The target was the transcriptional regulator MntR.

Target sequence: MQEHTPLTESLEDYLEEIYVLEKKNGSARVKDIAAALHVRYPSVTSALQALTKRGLVNYEPYGLVTLTDEGRIEAVRVTQKHRLLKSFLINVLGLPADIADENACHMEHAISKDVHFRLQQFLKYLHISGCIDADWIVDFQNFCTKDKAAARQKNDLDAYFADSGFSLLPKDE

Starting minibinder sequence: RRLLDYFEGYSDEVYFLLWLFLPDVANDENYDLSLDMAIDAFEAYAKFYRKMGDSPEDIEFAEEFERAAEYLKRVRDER

Computed backbone of the complex, before any changes:
């Protein structure tokens, strides 16, 4: 019996980029994928072969790249994970969109399925209850501006541990 | 009127997914891409509920997601 293995983090990034390119251009080209992900052509062709073997993309040498129906479903799943984390960072934490987008990419690979699922439930609860709107974000941002004790503890506590001879960042000595 | 008015009376599952995929501002240059992705997401959820669902509620969700996808396709085609 052949088990379905989960996609690697690298293959998920390829799948998501192929999805974007297909929606914009009708298909994806190796050169466009390589440019978008900042990788070399052999890496792209290796990823495409792996995705083809899993039945997620249609790829022929010299040809264009498109998603299969299963590939589109997987691309939606990956995109939803990214948008969930980005929305949390923007709409709950009030962070700027560029910081949120960058960190959503890092977080989506770092946290487990259970954490993703509970975060989805939390955002849905906030949305349904009406707690997540522009007024909430403004109120929270005002709180953060006024919370000088937390800012002082964050900055000064790390310095205090460094001076005590016990440091979590020994390389900055 | 906005897309949210059409979805009045739809389940929280549809509203949340719509909110997650579509941008806040109508003049976002990525709006057409987000609309296409939302359509694909609704279709994927409908397929999931029809395949894996085993309750009348699951079938109702599938039908809601299918109707939502078809409406978004009309919105896309009119742009």
């Amino acid at each position: 019996m052949q088990e379905h293995t989960p996609l690697t983090e690298s293959l998920e990034d390829y799948l998501e980029e192929i999805y974007v390119l297909e929606k914009k251009n009708g298909s994806a080209r190796v050169k466009d994928i390589a440019a978008a992900l900042h990788v070399r052509y052999p890496s792209v062709t290796s990823a495409l072969q792996a995705l083809t073997k899993r039945g997620l993309v249609n790829y022929e040498p010299y040809g264009l790249v498109t998603l299969t129906d299963e590939g589109r479903i997987e691309a939606v799943r990956v995109t939803q994970k990214h948008r969930l984390l980005k929305s949390f960072l923007i709409n709950v934490l009030g962070l700027p969109a560029d910081i949120a987008d960058e960190n959503a990419c890092h977080m989506e690979h770092a946290i487990s399925k259970d954490v993703h699922f509970r975060l989805q439930q939390f955002l849905k609860y906030l949305h349904i209850s009406g707690c997540i709107d522009a007024d909430w974000i403004v109120d929270f941002q005002n709180f953060c501006t006024k919370d000088k004790a937390a800012a002082r503890q964050k900055n000064d506590l790390d310095a205090y541990f460094a001076d005590s001879g016990f440091s979590l960042l020994p390389k900055d000595e | 009127r906005r897309l949210l008015d059409y979805f009045e009376g739809y389940s929280d599952e549809v509203y949340f997914l719509l909110w997650l995929f579509l941008p806040d501002v109508a003049n976002d240059e990525n709006y057409d891409l987000s609309l296409d992705m939302a359509i694909d997401a609704f279709e994927a959820y409908a397929k999931f509920y029809r395949k894996m669902g085993d309750s009348p509620e699951d079938i109702e969700f599938a039908e809601e997601f299918e109707r939502a996808a078809e409406y978004l396709k009309r919105v896309r085609d009119e742009r």

Every structure and binding outcome here was predicted by computation rather than measured.

## Mutant 1

With isoleucine in place of Glu13, histidine in place of Phe21 and glutamate in place of Met37, the binder was predicted to grip far worse than the starting design, the initial reference. Glu13 had paired with the target's Lys124, Phe21 had rested against its Thr79, Gln80 and Arg83, and Met37 against its Tyr19. The mutant could not be placed reliably, and no single mutation could be blamed.

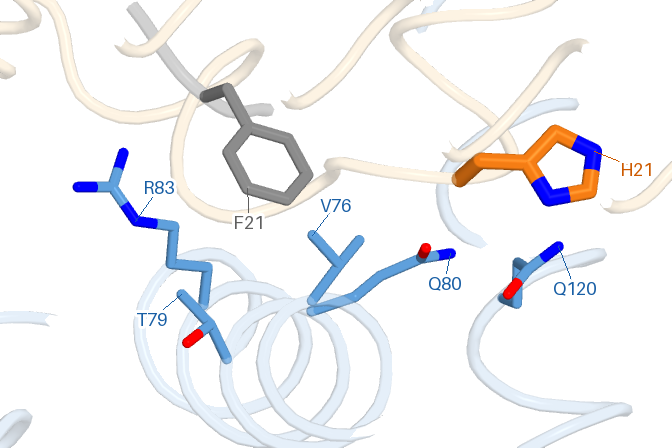
Histidine (orange) in place of Phe21 (gray), overlaid on the reference pose, with target residues including Thr79, Gln80 and Arg83 in blue. Each close-up shows one of several predicted models, with close polar atoms joined by dashes; the description keeps to bonds found in a majority of the models.

## Mutant 2

For valine in place of Ala44, the computed result was a gain in binding, making this the reference. Alanine had touched the target's Ile73, while valine also reached Val76, probably covering that hydrophobic patch more fully. The binder's Asp40 also gained a salt bridge to target Arg72.

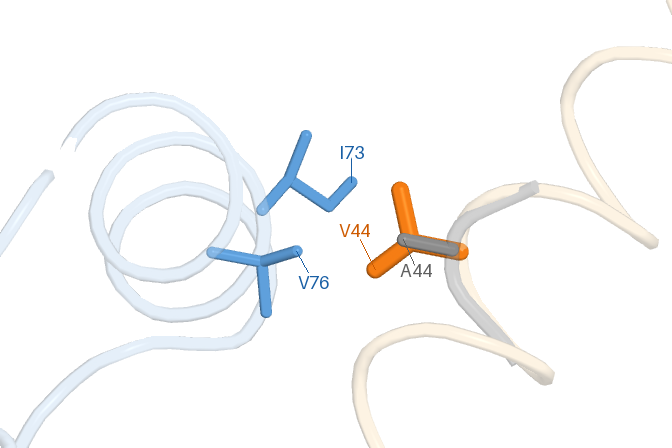
Valine in place of Ala44, with target Ile73 and Val76.

## Mutant 3

With leucine in place of Phe21, methionine in place of Leu33 and valine in place of Asp36, binding was expected to deteriorate. Positions 33 and 36 kept their contacts around the target's Lys23. Leu21 retained a backbone hydrogen bond to target Arg83 but lost the ring's packing, a plausible though unisolated cause.

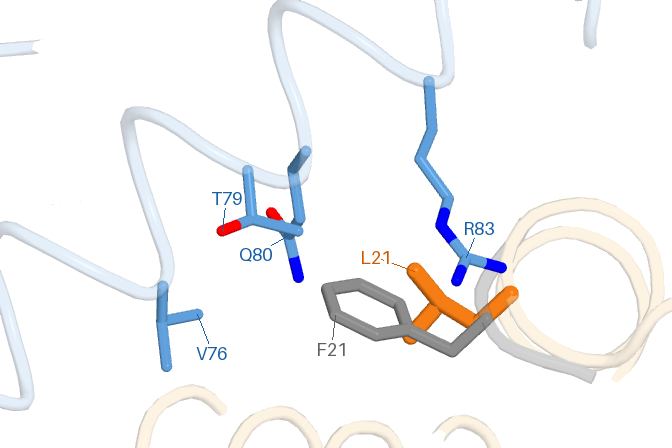
Leucine in place of Phe21, with target Val76, Thr79, Gln80 and Arg83.

## Mutant 4

Leucine in place of Asp24 reduced predicted target engagement. Neither side chain made steady contact with MntR from this loop position, so the contacts did not explain the loss.

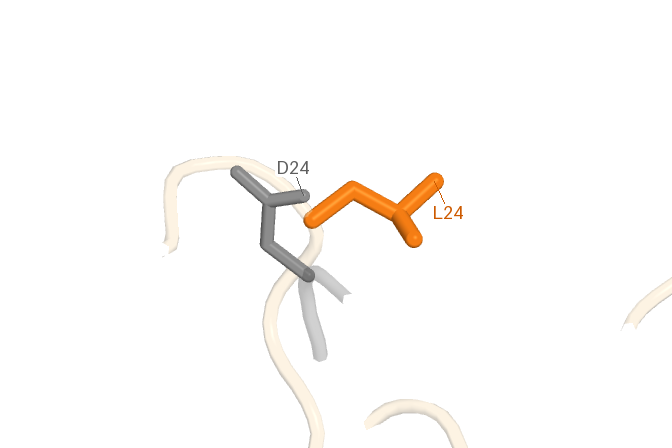
Leucine in place of Asp24, with no target residue close enough to draw.

## Mutant 5

Glutamine in place of Met37 outperformed the reference in predicted binding and was carried forward. Methionine had leaned on the target's Tyr19 and Val20. Glutamine kept the Tyr19 contact and hydrogen-bonded to target Arg83, suggesting that an amide suited this partly polar spot.

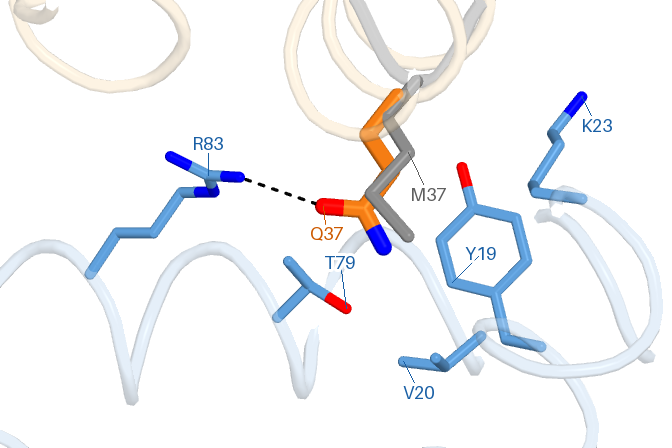
Glutamine in place of Met37, with target residues including Tyr19, Val20 and Arg83.

## Mutant 6

With tryptophan in place of Phe21, the modelled grip was far worse. The larger ring still met the target's Gln80 and Arg83 but lost Thr79 and the backbone hydrogen bond to Arg83. The binder's Leu20, Leu33 and Ser34 also lost contacts, as though the bulk fitted poorly in this sequence.

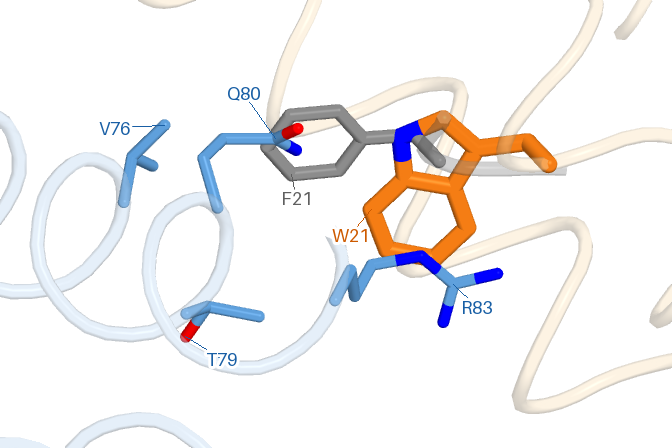
Tryptophan in place of Phe21, with target Val76, Thr79, Gln80 and Arg83.

## Mutant 7

Leucine in place of Asp24 was examined on the updated reference, and the result was again a loss in predicted binding. The position still had no steady target contact. Aspartate may simply have suited the loop better than a greasy side chain.

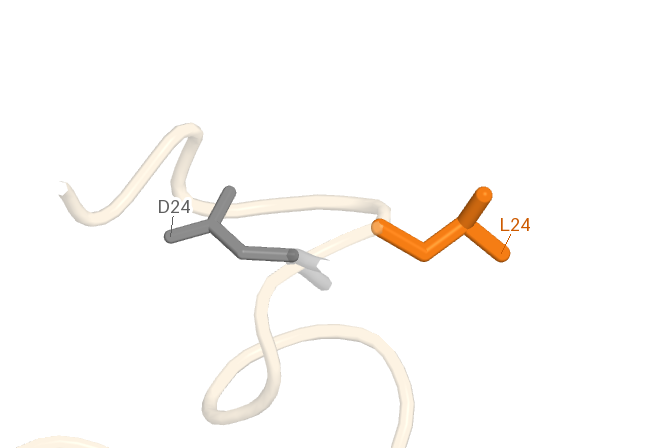
Leucine in place of Asp24, with the reference overlaid on the mutant's pose.

## Mutant 8

With glutamine in place of Glu13, glutamate in place of Asp36 and proline in place of Ala41, predicted binding deteriorated sharply. Position 13 lost its salt bridge to target Lys124, and position 36 let go of target Lys23. Pro41 settled against target Val76, but proline lacks the backbone hydrogen a helix relies on. Any of these mutations could have contributed.

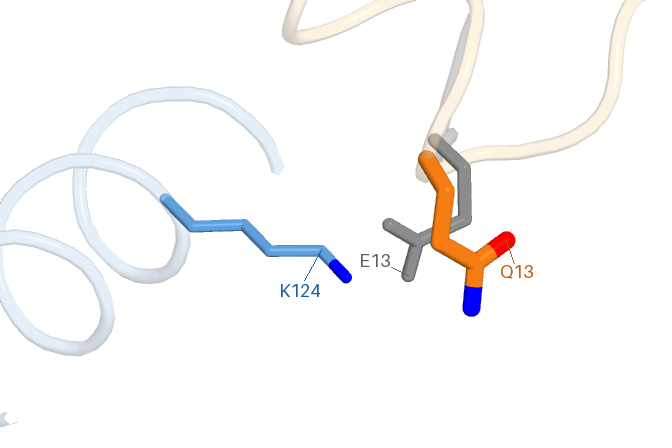
Glutamine in place of Glu13, with target Lys124.

## Mutant 9

Lysine in place of Glu8 greatly reduced computed engagement. Glu8 had sat in a loop without steady target contact, and the mutant had no trustworthy pose, so contacts offered no explanation. Perhaps the charge reversal was unwelcome to a site rich in lysine and arginine.

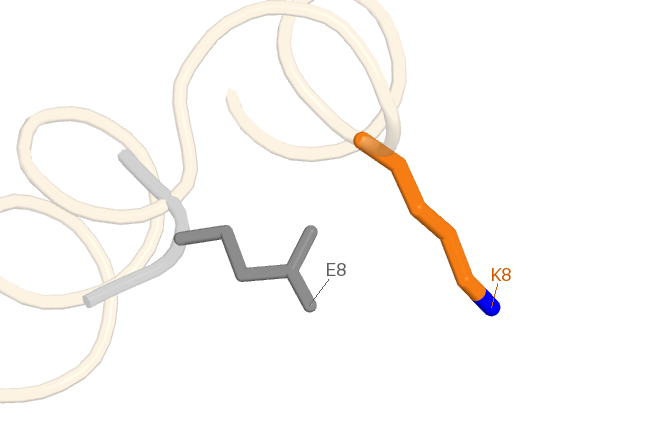
Lysine in place of Glu8, overlaid on the reference pose.

## Mutant 10

The set of tyrosine in place of Phe21, phenylalanine in place of Leu33 and tyrosine in place of Asp40 fell far below the reference in predicted binding. Leu33 had nestled against the target's Val20 and Lys23, while Asp40 had hydrogen-bonded to its Tyr19 and formed salt bridges with its Lys23 and Arg72. No dependable pose emerged, leaving added bulk and lost charge both as suspects.

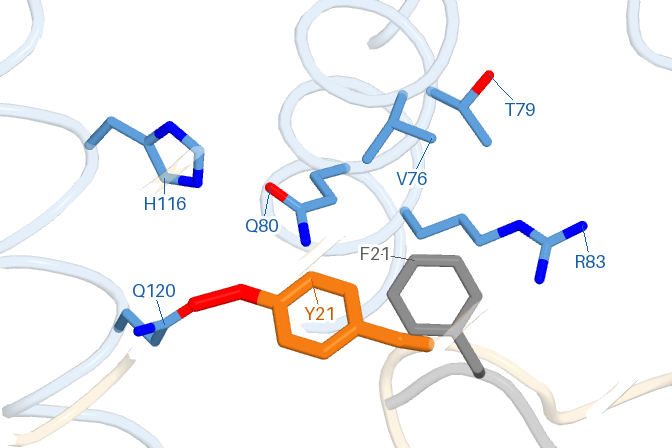
Tyrosine in place of Phe21, with target residues including Thr79, Gln80 and Arg83.

## Mutant 11

With glycine in place of Glu13, lysine in place of Leu20 and asparagine in place of Asp40, the binder was predicted to hold on far worse. Its placement was uncertain. The mutations removed acidic partners for the target's Lys124, Lys23 and Arg72, and put a positive charge where leucine had touched its Gln80, Arg83 and Leu84, so poorer charge matching was a possible cause.

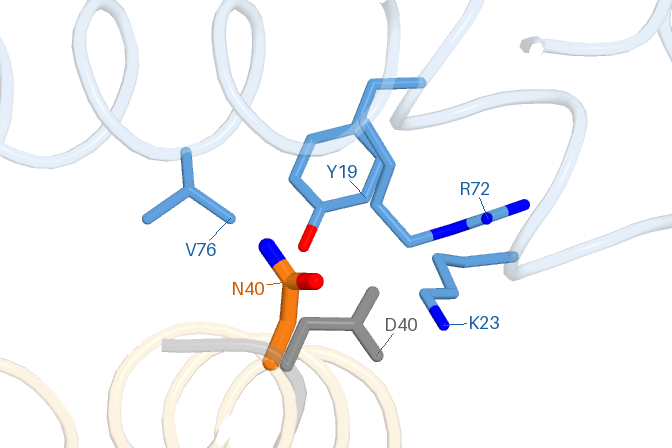
Asparagine in place of Asp40, overlaid on the reference pose, with target Tyr19, Lys23, Arg72 and Val76.

## Mutant 12

For tryptophan in place of Phe21, aspartate in place of Asn30 and lysine in place of Glu60, the result was a predicted gain in binding, and all were carried forward. Trp21 kept phenylalanine's contacts, including the backbone hydrogen bond, and added target Val76. Asp30 formed a salt bridge with target Lys24, which asparagine had only grazed, while Lys60 stayed off the interface.

The target's Arg83 changed partners, trading hydrogen bonds with the binder's Ser34 and Gln37 for a backbone hydrogen bond with Leu20 and a salt bridge with Asp28. Tryptophan alone had fared badly on the same reference, so the gain depended on one or both companion mutations.

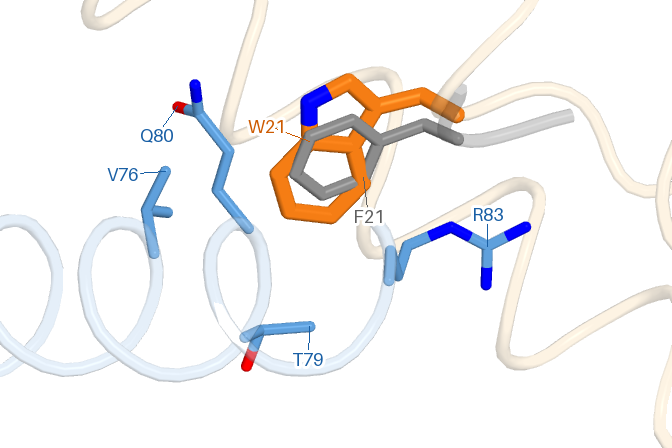
Tryptophan in place of Phe21, with target Val76, Thr79, Gln80 and Arg83.

## Mutant 13

With glutamate in place of Asp28, binding was expected to stay about the same, and the reference was kept. Position 28 lost its salt bridges to the target's Arg83 and Lys86, and the binder's Asp30 lost its bridge to target Lys24. These loop pairings were apparently dispensable.

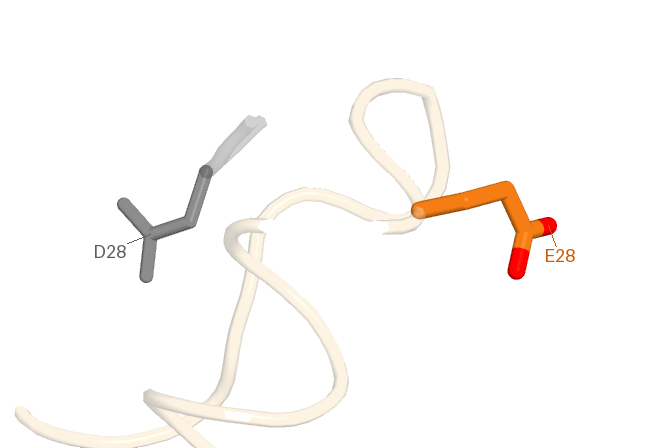
Glutamate in place of Asp28, with the reference overlaid on the mutant's pose.

## Mutant 14

Glutamate in place of Asp36 left modelled engagement comparable and was not adopted. Either acid lay against the target's Lys23, suggesting that this mutation was not the main problem in mutant 8.

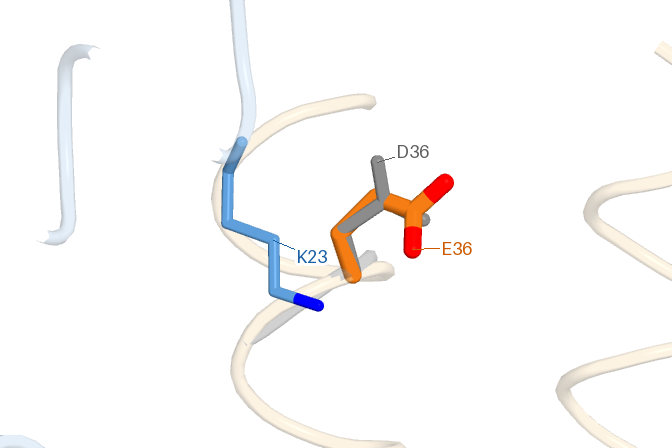
Glutamate in place of Asp36, with target Lys23.

## Mutant 15

Tyrosine in place of Asn27 badly underperformed the reference in predicted binding. Neither loop residue contacted MntR steadily, but the pose shifted. The binder's Trp19 left target His127, Trp21 left target Thr79, and Leu20 lost its backbone hydrogen bond to target Arg83. The harm appeared to be indirect.

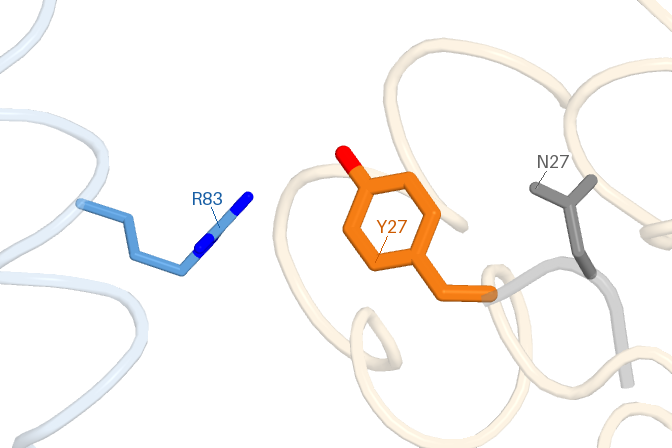
Tyrosine in place of Asn27, with target Arg83 and the reference overlaid on the mutant's pose.

## Mutant 16

With serine in place of Arg1, glutamate in place of Leu17 and glutamate in place of Asp28, the predicted grip was about the same, so the reference stood. None of the new residues held a target contact, though only Asp28 had been much involved before. The binder's Tyr45 lost its hydrogen bond to target Gln80, perhaps offset by Leu20 and Ser34 regaining contact with the target's Gln80 and Arg83, respectively.

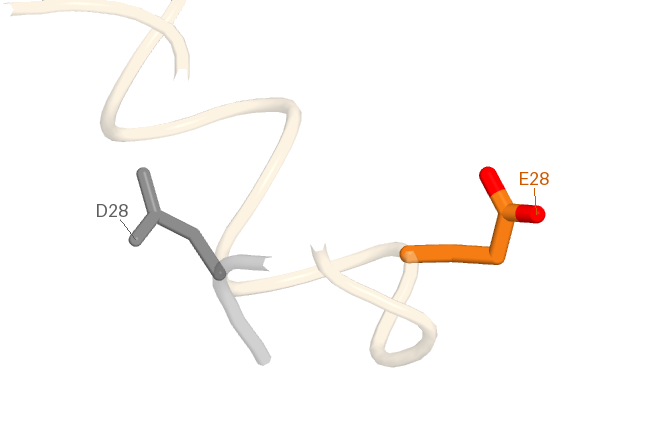
Glutamate in place of Asp28, with the reference overlaid on the mutant's pose.

## Mutant 17

For glutamate in place of Ala26, computed binding was on a par with the reference, which was retained. Alanine had made no steady contact, and glutamate only brushed the target's Ala97, apparently too lightly to matter.

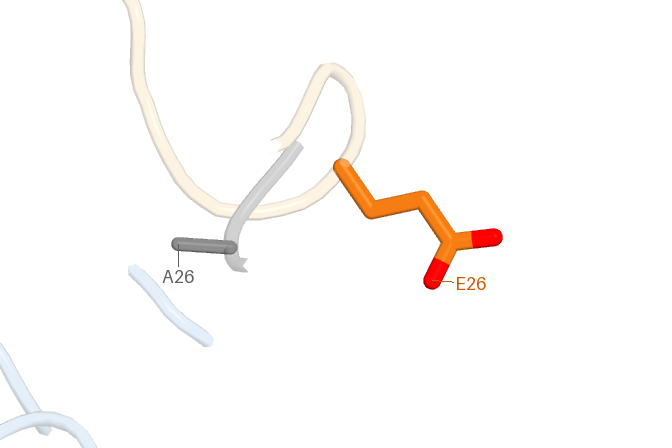
Glutamate in place of Ala26, with the reference overlaid on the mutant's pose.

## The final design

Mutant 12 was the best overall, with a confidently modelled interface and far better predicted binding than the start. Its new residues were Trp21, Asp30, Gln37, Val44 and Lys60.

Final sequence: RRLLDYFEGYSDEVYFLLWLWLPDVANDEDYDLSLDQAIDAFEVYAKFYRKMGDSPEDIKFAEEFERAAEYLKRVRDER

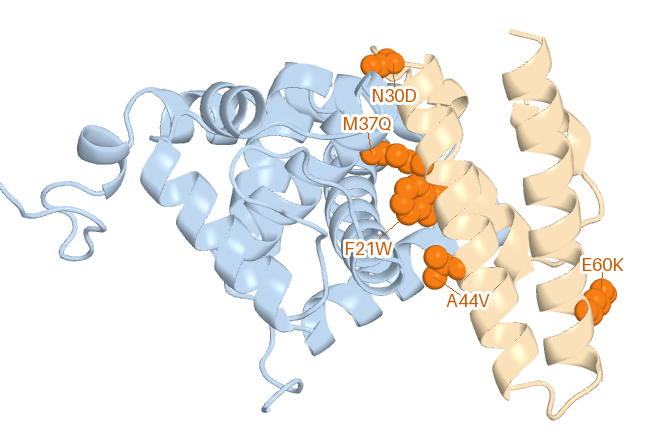
The final complex, with MntR in pale blue, the binder in pale orange and side chains that differ from the start as orange spheres.

## What MntR wants from a binder

The predictions favored a pair of binder helices combining hydrophobic packing with acidic side chains. On one, aromatic Phe16 and Trp19 gathered around target His127, Leu20 met target Leu84, and Glu13 paired with target Lys124. An aromatic ring at position 21 covered the target's Thr79, Gln80 and Arg83, with tryptophan favored only alongside other mutations.

On the other helix, Leu33 met target Val20, Asp40 linked the target's Tyr19, Lys23 and Arg72, and Tyr45 hydrogen-bonded to target Gln80. The preferences isolated by single mutations were polar glutamine at 37, beside target Tyr19, and compact, hydrophobic valine at 44, against target Ile73.

The predictions argued against leucine at 24, tyrosine at 27 and lysine at 8, even though these binder loop positions made no steady target contact. Every mutant that gave up Glu13 or Asp40 also fared far worse, always amid other mutations, so the cautious reading was to keep both acids facing this positively charged site.